Researcher: Which surface of the target, a bacterial DUF3349 domain-containing protein, does this nanobody cover?
The target: MDNQLSPLDKELYRRIDEVLHYLWDPIGVAGMPGARDEYDAYLPQVFSLLKAGAGADEIADCLTEISTQAIGLGNNQERDRQIAELLLEWKAQISEP
The starting nanobody: QVQLVESGGGSVQPGGSLRLSCVVSGYISSDAYIGWFRQVPGKGLEWVSGINVKFGNTYYADSVKGRFTISQDNAKNTVYLQMNSLKPEDTAMYYCAAYVYDKETEDLYEYWGKGTQVTVSS

The predicted pose of the binder on its target:
């Protein structure tokens, strides 16, 4: 294994970044100048779960723990599950030949 | 340069315990996630547990919840995996990995250890 991501993994990382910032966005900072990096600290763990083959429940639980415990917001499990399913659809699309 | 070194693997009987260590040398930013992964021969890589270095939050796969505990000692640059109530299906090569976001390059970097074997046999 090397230190840089393969082209497919870079594409997956980029999609995760976009999904977290524009679609998940539990704080509501999408479109605010200077807030584009608000969720950067969480990209590594979401990426690692997808790479390891985690399912929708595991990914949604991760998103819920981030929003409630790391960020300190209320629970929105329905949104987190929808986002987890979207992330898995992106992984599947990126992995296709 | 960043290196991860696992230790603490070995052979135990079902119901036994082991503690794995992952020592991180070199600099990594706090925008990092350190995880434990395992691989059974002939199968794919399975995520086991992880910790967000910056915030300290811990995460577990359903198959290990209640039996495994991940923790970190930042003074020693070490992440631990305490494995209790081990089962034969926990037999695998265990790897630690770090996923590190670098704000200067705006890239995610991936670092892996060489692995430590855990064998649970009756």
């Amino acid at each position: 294994m090397d230190n840089q991501l393969s082209p497919l993994d870079k594409e997956l990382y980029r999609r995760i970044d976009e999904v977290l910032h524009y679609l998940w966005d539990p704080i509501g900072v999408a479109g605010m100048p200077g807030a584009r990096d608000e969720y950067d600290a969480y990209l590594p763990q979401v990426f690692s779960l997808l790479k390891a083959g985690a399912g929708a429940d595991e990914i949604a639980d991760c998103l819920t723990e981030i929003s409630t415990q790391a960020i300190g917001l209320g629970n929105n499990q329905e949104r987190d599950r929808q986002i987890a399913e979207l992330l898995l659809e992106w992984k599947a699309q990126i992995s296709e030949p | 340069q960043v290196q991860l070194v696992e230790s603490g693997g070995g052979s135990v009987q079902p119901g036994g315990s082991l503690r794995l260590s992952c020592v991180v040398s070199g600099y990594i930013s706090s925008d990092a996630y350190i995880g434990w992964f395992r691989q059974v021969p002939g199968k794919g890589l399975e995520w086991v547990s992880g910790i967000n270095v910056k915030f300290g939050n811990t995460y577990y796969a359903d198959s290990v919840k209640g039996r495994f505990t991940i923790s970190q000692d930042n003074a020693k640059n070490t992440v631990y995996l305490q494995m209790n109530s081990l089962k034969p299906e926990d037999t695998a090569m265990y790897y630690c990995a770090a996923y590190v976001y670098d704000k200067e390059t705006e890239d995610l970097y991936e670092y892996w250890g060489k692995g430590t074997q855990v064998t649970v046999s009756s």

Modeller: Mostly one helical face, around the target's Pro44, Gln45, Phe47 and Ser48, plus neighbouring helices and the N-terminal loop. Numbering is sequential along each chain, not an antibody scheme. All structures here are computed, and each effect comes from comparing predicted interfaces rather than from measurement. Mutants are judged against the reference, the best design so far.

Researcher: What happens with serine in place of Asp31, arginine in place of Tyr33, leucine in place of Tyr59 and phenylalanine in place of Tyr111?

Modeller: Predicted binding is reduced, and no reliable pose emerges. The binder's Tyr33 rests on the target's Pro44, Gln45 and Ser48, and its Tyr59 hydrogen-bonds to Gln45. Replacing either could hurt, but the four changes cannot be separated.

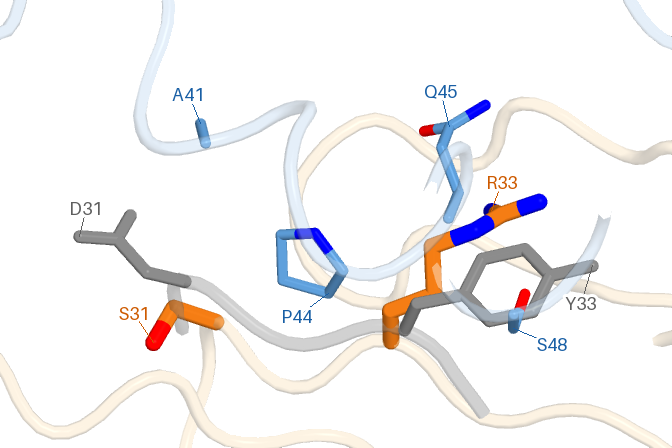
Arginine in place of Tyr33 and serine in place of Asp31, laid onto the earlier pose by the target's Ala41, Pro44, Gln45 and Ser48, with old side chains gray, new ones orange and target residues blue. Throughout, dashed lines are the polar contacts of just the one model drawn; the discussion ignores those that don't recur across predictions.

Researcher: And phenylalanine in place of Tyr33, in CDR1?

Modeller: Predicted binding is essentially unchanged, so the reference stays. The ring covers the same three target residues, suggesting that the hydroxyl is dispensable here.

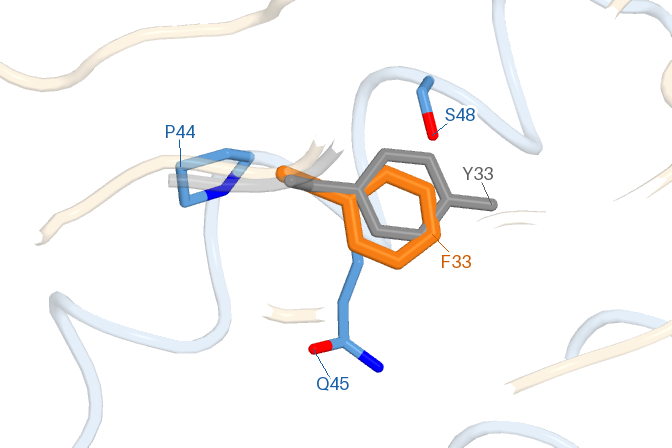
Phenylalanine in place of Tyr33, by the target's Pro44, Gln45 and Ser48.

Researcher: What about tyrosine in place of Leu108, in CDR3?

Modeller: It is expected to be a weaker binder. The leucine nestles against the target's Leu5, Tyr13, Pro44 and Phe47, a largely hydrophobic patch. The mutant cannot be placed with confidence; perhaps a rigid ring is too bulky there.

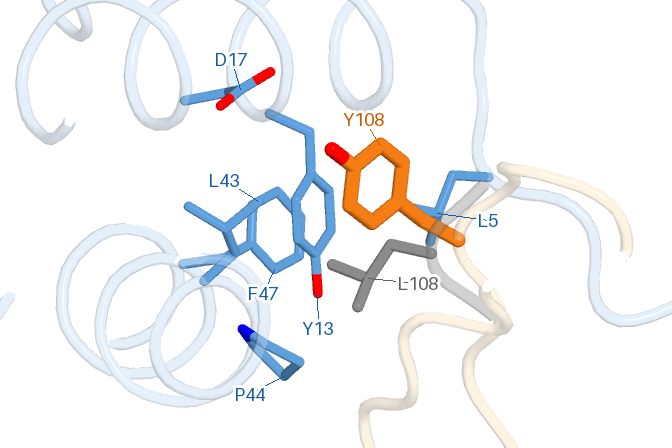
Tyrosine in place of Leu108, near the target's Leu5, Tyr13, Pro44 and Phe47.

Researcher: Suppose we combine tyrosine in place of Asp31 with phenylalanine in place of Tyr33?

Modeller: Predicted affinity is higher, and this becomes the reference. The aspartate only grazes the target's Ala41 and Pro44, whereas the tyrosine lies against its Asp40 and Ala41. Since Phe33 alone is neutral, Tyr31 probably supplies the gain, adding packing and removing a negative charge near an acidic residue. That apparently outweighs two lost hydrogen bonds to the target's Gln45.

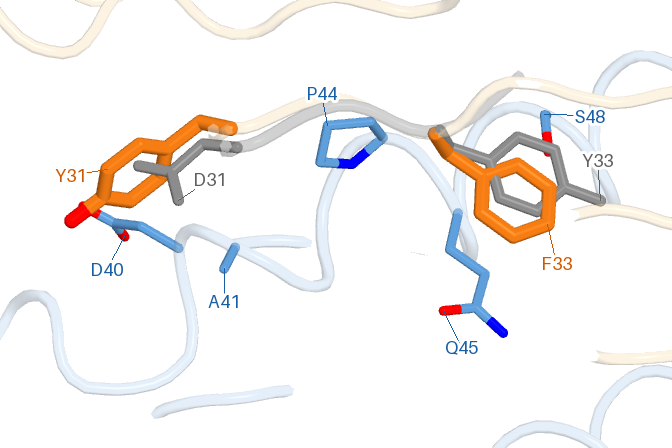
Tyrosine in place of Asp31 and phenylalanine in place of Tyr33, along the target's Asp40, Ala41, Pro44 and Gln45.

Researcher: How does valine in place of Leu108 fare?

Modeller: Predicted affinity is lower. Valine keeps the target's Leu5 and Tyr13 but loses Pro44 and Phe47, so in this pose it seems too short to span the patch.

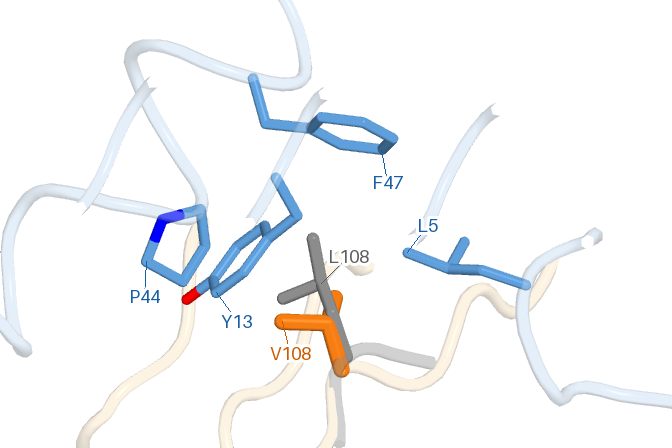
Valine in place of Leu108, facing the target's Leu5, Tyr13, Pro44 and Phe47.

Researcher: And lysine in place of Phe33?

Modeller: Predicted binding is greatly reduced, with no dependable pose. A flexible, charged chain is presumably a poor substitute for a ring lying on the target's uncharged Pro44 and Gln45.

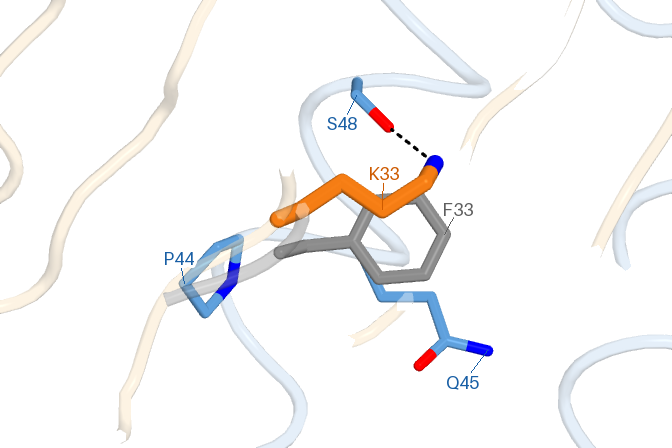
Lysine in place of Phe33, by the target's Pro44, Gln45 and Ser48.

Researcher: What of tyrosine in place of Phe33, with serine in place of Lys103?

Modeller: That mutant is expected to be a weaker binder. Tyr33 regains the target's Ser48, and the hydrogen bonds to Gln45 return. But the binder's Lys103 forms salt bridges with the target's Asp37 and Asp40, while serine makes no lasting contact. Losing that charge pairing is the likelier cause, though it is not tested alone.

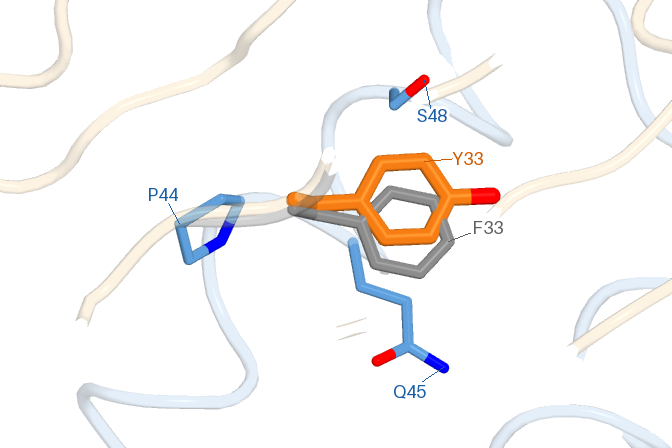
Tyrosine in place of Phe33, against the target's Pro44, Gln45 and Ser48.

Researcher: Then leucine in place of Phe33?

Modeller: Predicted affinity drops, and the pose is uncertain. Leucine is hydrophobic too, so the target's Pro44 and Gln45 seem to favor a flat aromatic face specifically.

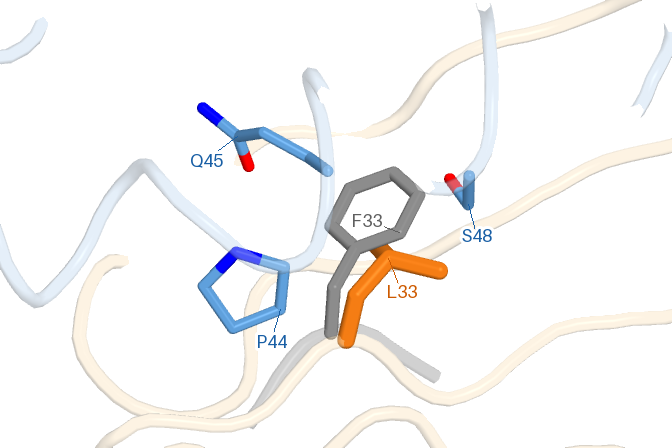
Leucine in place of Phe33, near the target's Pro44, Gln45 and Ser48.

Researcher: What does leucine in place of Tyr99 do, in CDR3?

Modeller: It is expected to be a stronger binder, and becomes the reference. Leucine touches the same target residues, Pro44, Phe47 and Ser48. The binder's Leu108 gains a backbone hydrogen bond with the target's Leu5, though it and the binder's Tyr101 lose some packing. A smaller side chain may let the loop settle differently.

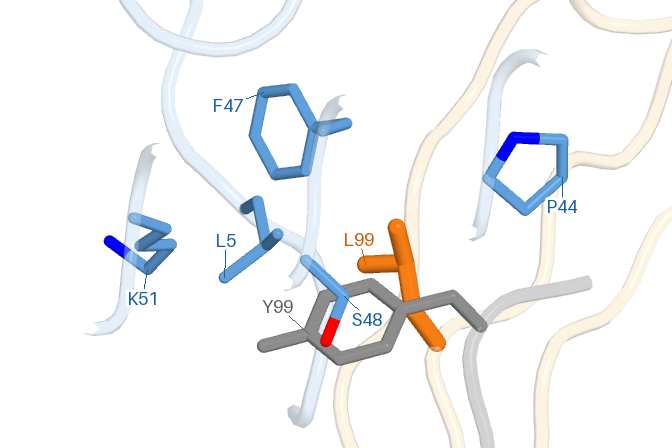
Leucine in place of Tyr99, by the target's Pro44, Phe47 and Ser48.

Researcher: How about asparagine in place of Tyr31 and aspartate in place of Leu99?

Modeller: Predicted binding is reduced. Asn31 keeps the target's Ala41 but loses Asp40. Asp99 hydrogen-bonds to the target's Ser48, yet puts a charge against nonpolar Pro44 and Phe47, which is usually costly. Either change could be responsible.

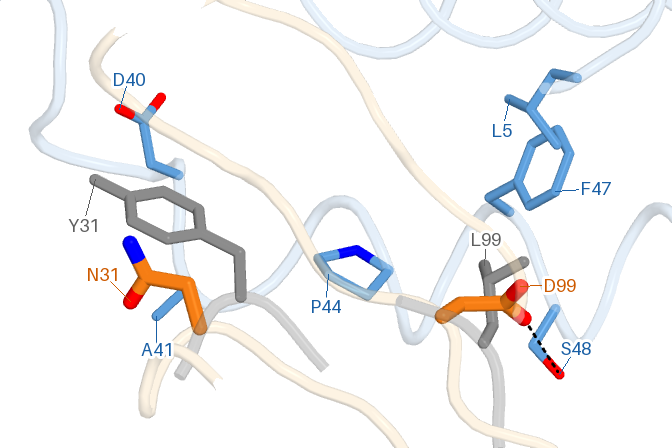
Aspartate in place of Leu99 and asparagine in place of Tyr31, near the target's Asp40, Ala41, Pro44, Phe47 and Ser48.

Researcher: And valine in place of Leu108 on this reference?

Modeller: Predicted affinity is again lower. The backbone hydrogen bond to the target's Leu5 survives, but packing against its Asp9 and Phe47 goes, consistent with valine's shorter reach.

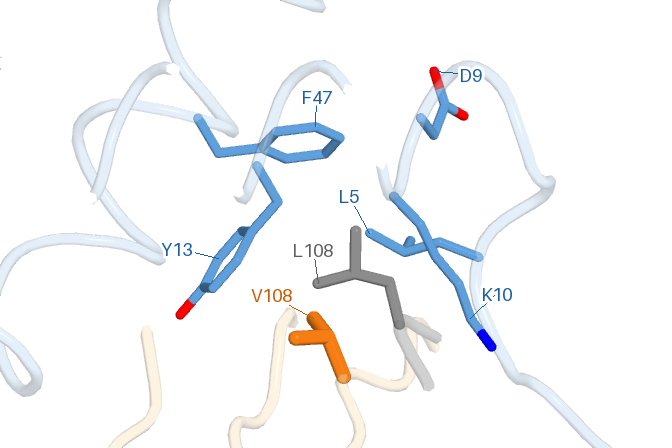
Valine in place of Leu108, among the target's Leu5, Asp9, Tyr13 and Phe47.

Researcher: What about phenylalanine in place of Tyr31?

Modeller: This is expected to be a much weaker binder, and it finds no convincing pose. Only a hydroxyl is removed, but the tyrosine's packing on the target's Asp40 and Ala41 does not explain why that matters so much.

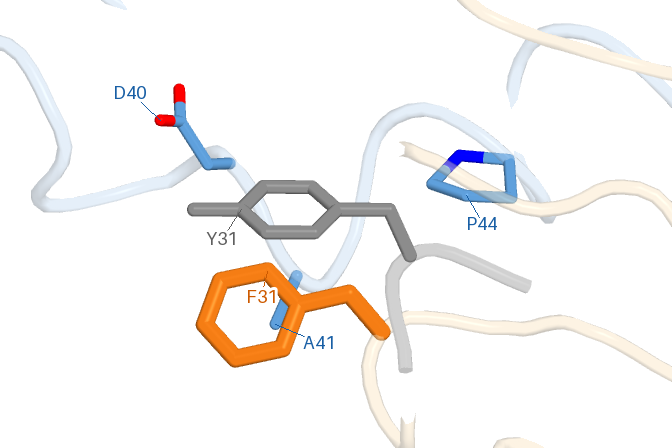
Phenylalanine in place of Tyr31, by the target's Asp40, Ala41 and Pro44.

Researcher: And threonine in place of Ile28, in CDR1?

Modeller: Predicted affinity is far lower, without a trustworthy pose. The isoleucine has no steady hold on the target, so contacts offer no explanation.

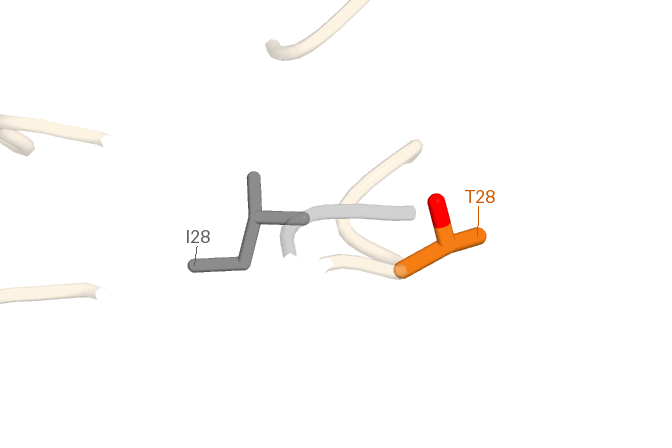
Threonine in place of Ile28, laid onto the earlier pose, with no target residue close enough to draw.

Researcher: How does methionine in place of Leu108 compare?

Modeller: Predicted binding is reduced. Methionine reaches further, adding the target's Leu43 and Pro44, but loses Asp9 and the backbone hydrogen bond with Leu5. The binder's Asp107 also loses its hydrogen bond to the target's Gln4. Extra reach may come at the expense of the loop's anchoring.

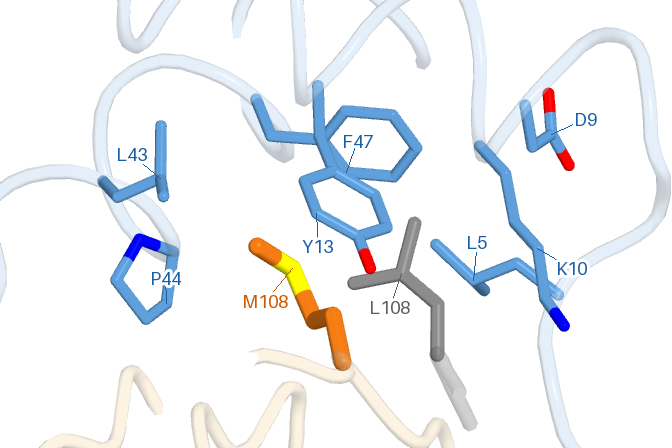
Methionine in place of Leu108, among the target's Leu5, Tyr13, Leu43, Pro44 and Phe47.

Researcher: Now take threonine in place of Ile28, histidine in place of Tyr101, glycine in place of Glu106 and valine in place of Leu108.

Modeller: Predicted binding is greatly improved, making this the reference. The pose shifts. Where Tyr101 only leans on the target's Tyr13, histidine hydrogen-bonds to it and also packs against Asp40 and Pro44. Val108 keeps just the target's Leu5 and Tyr13. Glu106 only brushes the target's Lys10, and neither Gly106 nor Thr28 makes steady contact. In CDR2, the binder's Asn57 gains a hydrogen bond to the target's Glu65.

Thr28 and Val108 are each unfavorable alone, so context matters. Perhaps the compact histidine and flexible glycine allow a new fit, but no single change can take the credit.

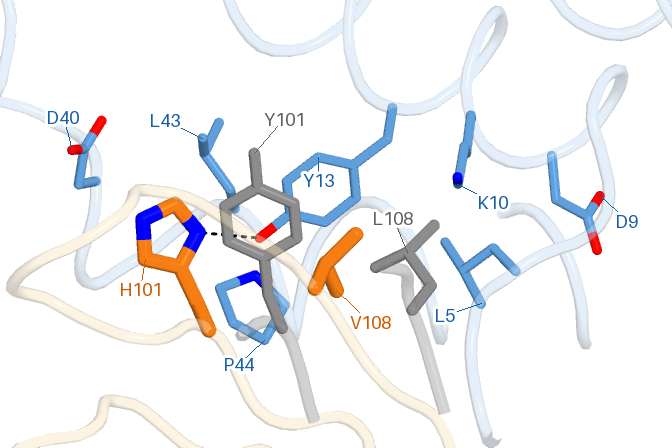
Valine in place of Leu108 and histidine in place of Tyr101, by the target's Leu5, Tyr13, Asp40 and Pro44.

Researcher: What about phenylalanine in place of Tyr31, methionine in place of Phe33, histidine in place of Phe55 and phenylalanine in place of Leu99?

Modeller: Predicted affinity falls sharply. Phe31 keeps its contacts, but Met33 loses the target's Ser48, His55 gives up Ala41 while hydrogen-bonding to Tyr42, and Phe99 trades Pro44 for Ser48. The binder's Asn57 also loses its hydrogen bond. The result fits earlier preferences at binder positions 31, 33 and 99 without isolating any.

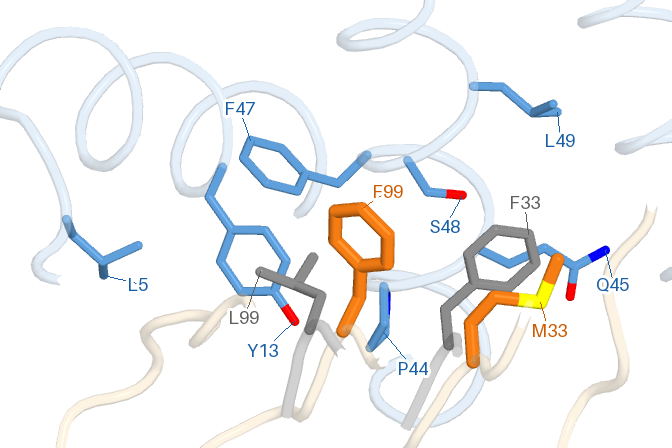
Phenylalanine in place of Leu99 and methionine in place of Phe33, along the target's Pro44, Gln45, Phe47 and Ser48.

Researcher: And tyrosine in place of His101 with isoleucine in place of Val108?

Modeller: That is expected to be a far weaker binder, with no well-defined pose. Both reference residues touch the target's Tyr13, so enlarging both could crowd it or disrupt the histidine's hydrogen bond.

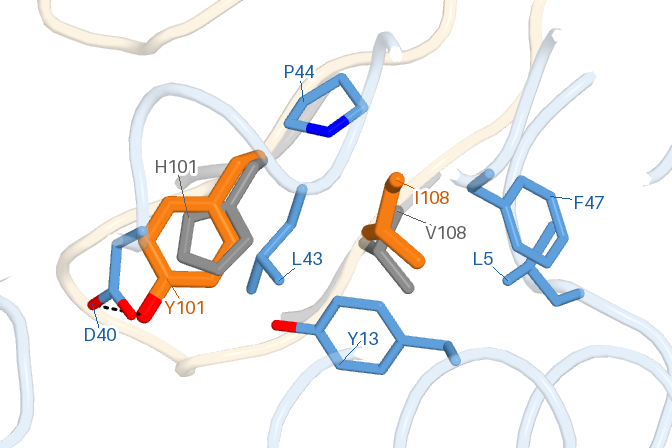
Tyrosine in place of His101 and isoleucine in place of Val108, around the target's Leu5, Tyr13, Asp40 and Pro44.

Researcher: What happens with aspartate in place of Tyr31 and leucine in place of Val108?

Modeller: Predicted binding is much reduced. Leucine recovers the target's Pro44 and Phe47, but Asp31 replaces ring packing with a negative charge close to the target's Asp40. The binder's Tyr59 also loses a hydrogen bond to the target's Glu65. Repulsion is a plausible cause, though leucine may contribute.

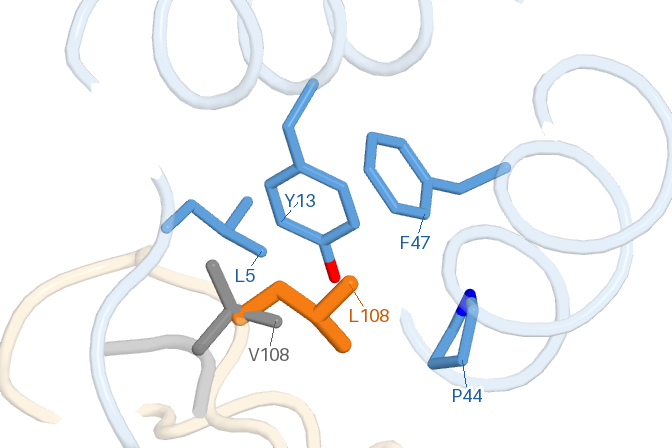
Leucine in place of Val108, against the target's Leu5, Tyr13, Pro44 and Phe47.

Researcher: Which design is best overall?

Modeller: The one carrying Thr28, Tyr31, Phe33, Leu99, His101, Gly106 and Val108. It is expected to be a much stronger binder than the start, although its modelled interface is only moderately confident.
Its sequence: QVQLVESGGGSVQPGGSLRLSCVVSGYTSSYAFIGWFRQVPGKGLEWVSGINVKFGNTYYADSVKGRFTISQDNAKNTVYLQMNSLKPEDTAMYYCAALVHDKETGDVYEYWGKGTQVTVSS

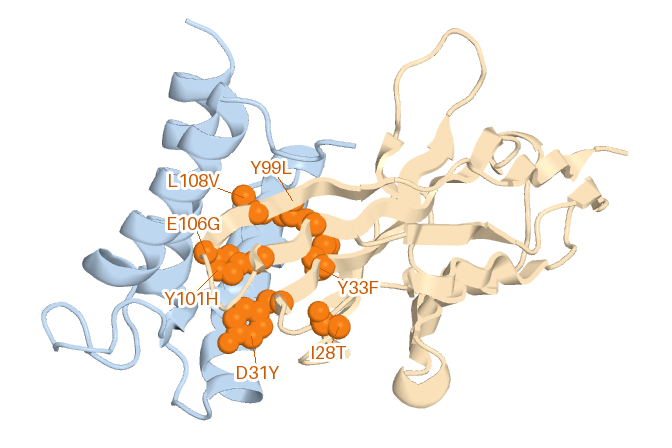
The whole final complex, with the target pale blue, the binder pale orange and side chains that differ from the start as orange spheres.

Researcher: So what does this target want from a binder?

Modeller: The predictions favor covering the helix around its Pro44: tyrosine at binder position 31 against Asp40 and Ala41, an aromatic ring at 33 over Pro44 and Gln45, and leucine at 99 against Pro44 and Phe47. The target's Leu5 and Tyr13 suit a modest aliphatic side chain at 108: leucine in the earlier pose, or valine in combination with Thr28, His101 and Gly106. The binder's Asn52, Asn57 and Tyr59 supply hydrogen bonds to the target's Gln45 and Glu65, and its Lys103 looks worth keeping.

They disfavor charged or aliphatic residues at binder position 33, phenylalanine at 31, and tyrosine or methionine at 108. Less certainly, they argue against aspartate at 31 or 99 and against enlarging 101 and 108 together.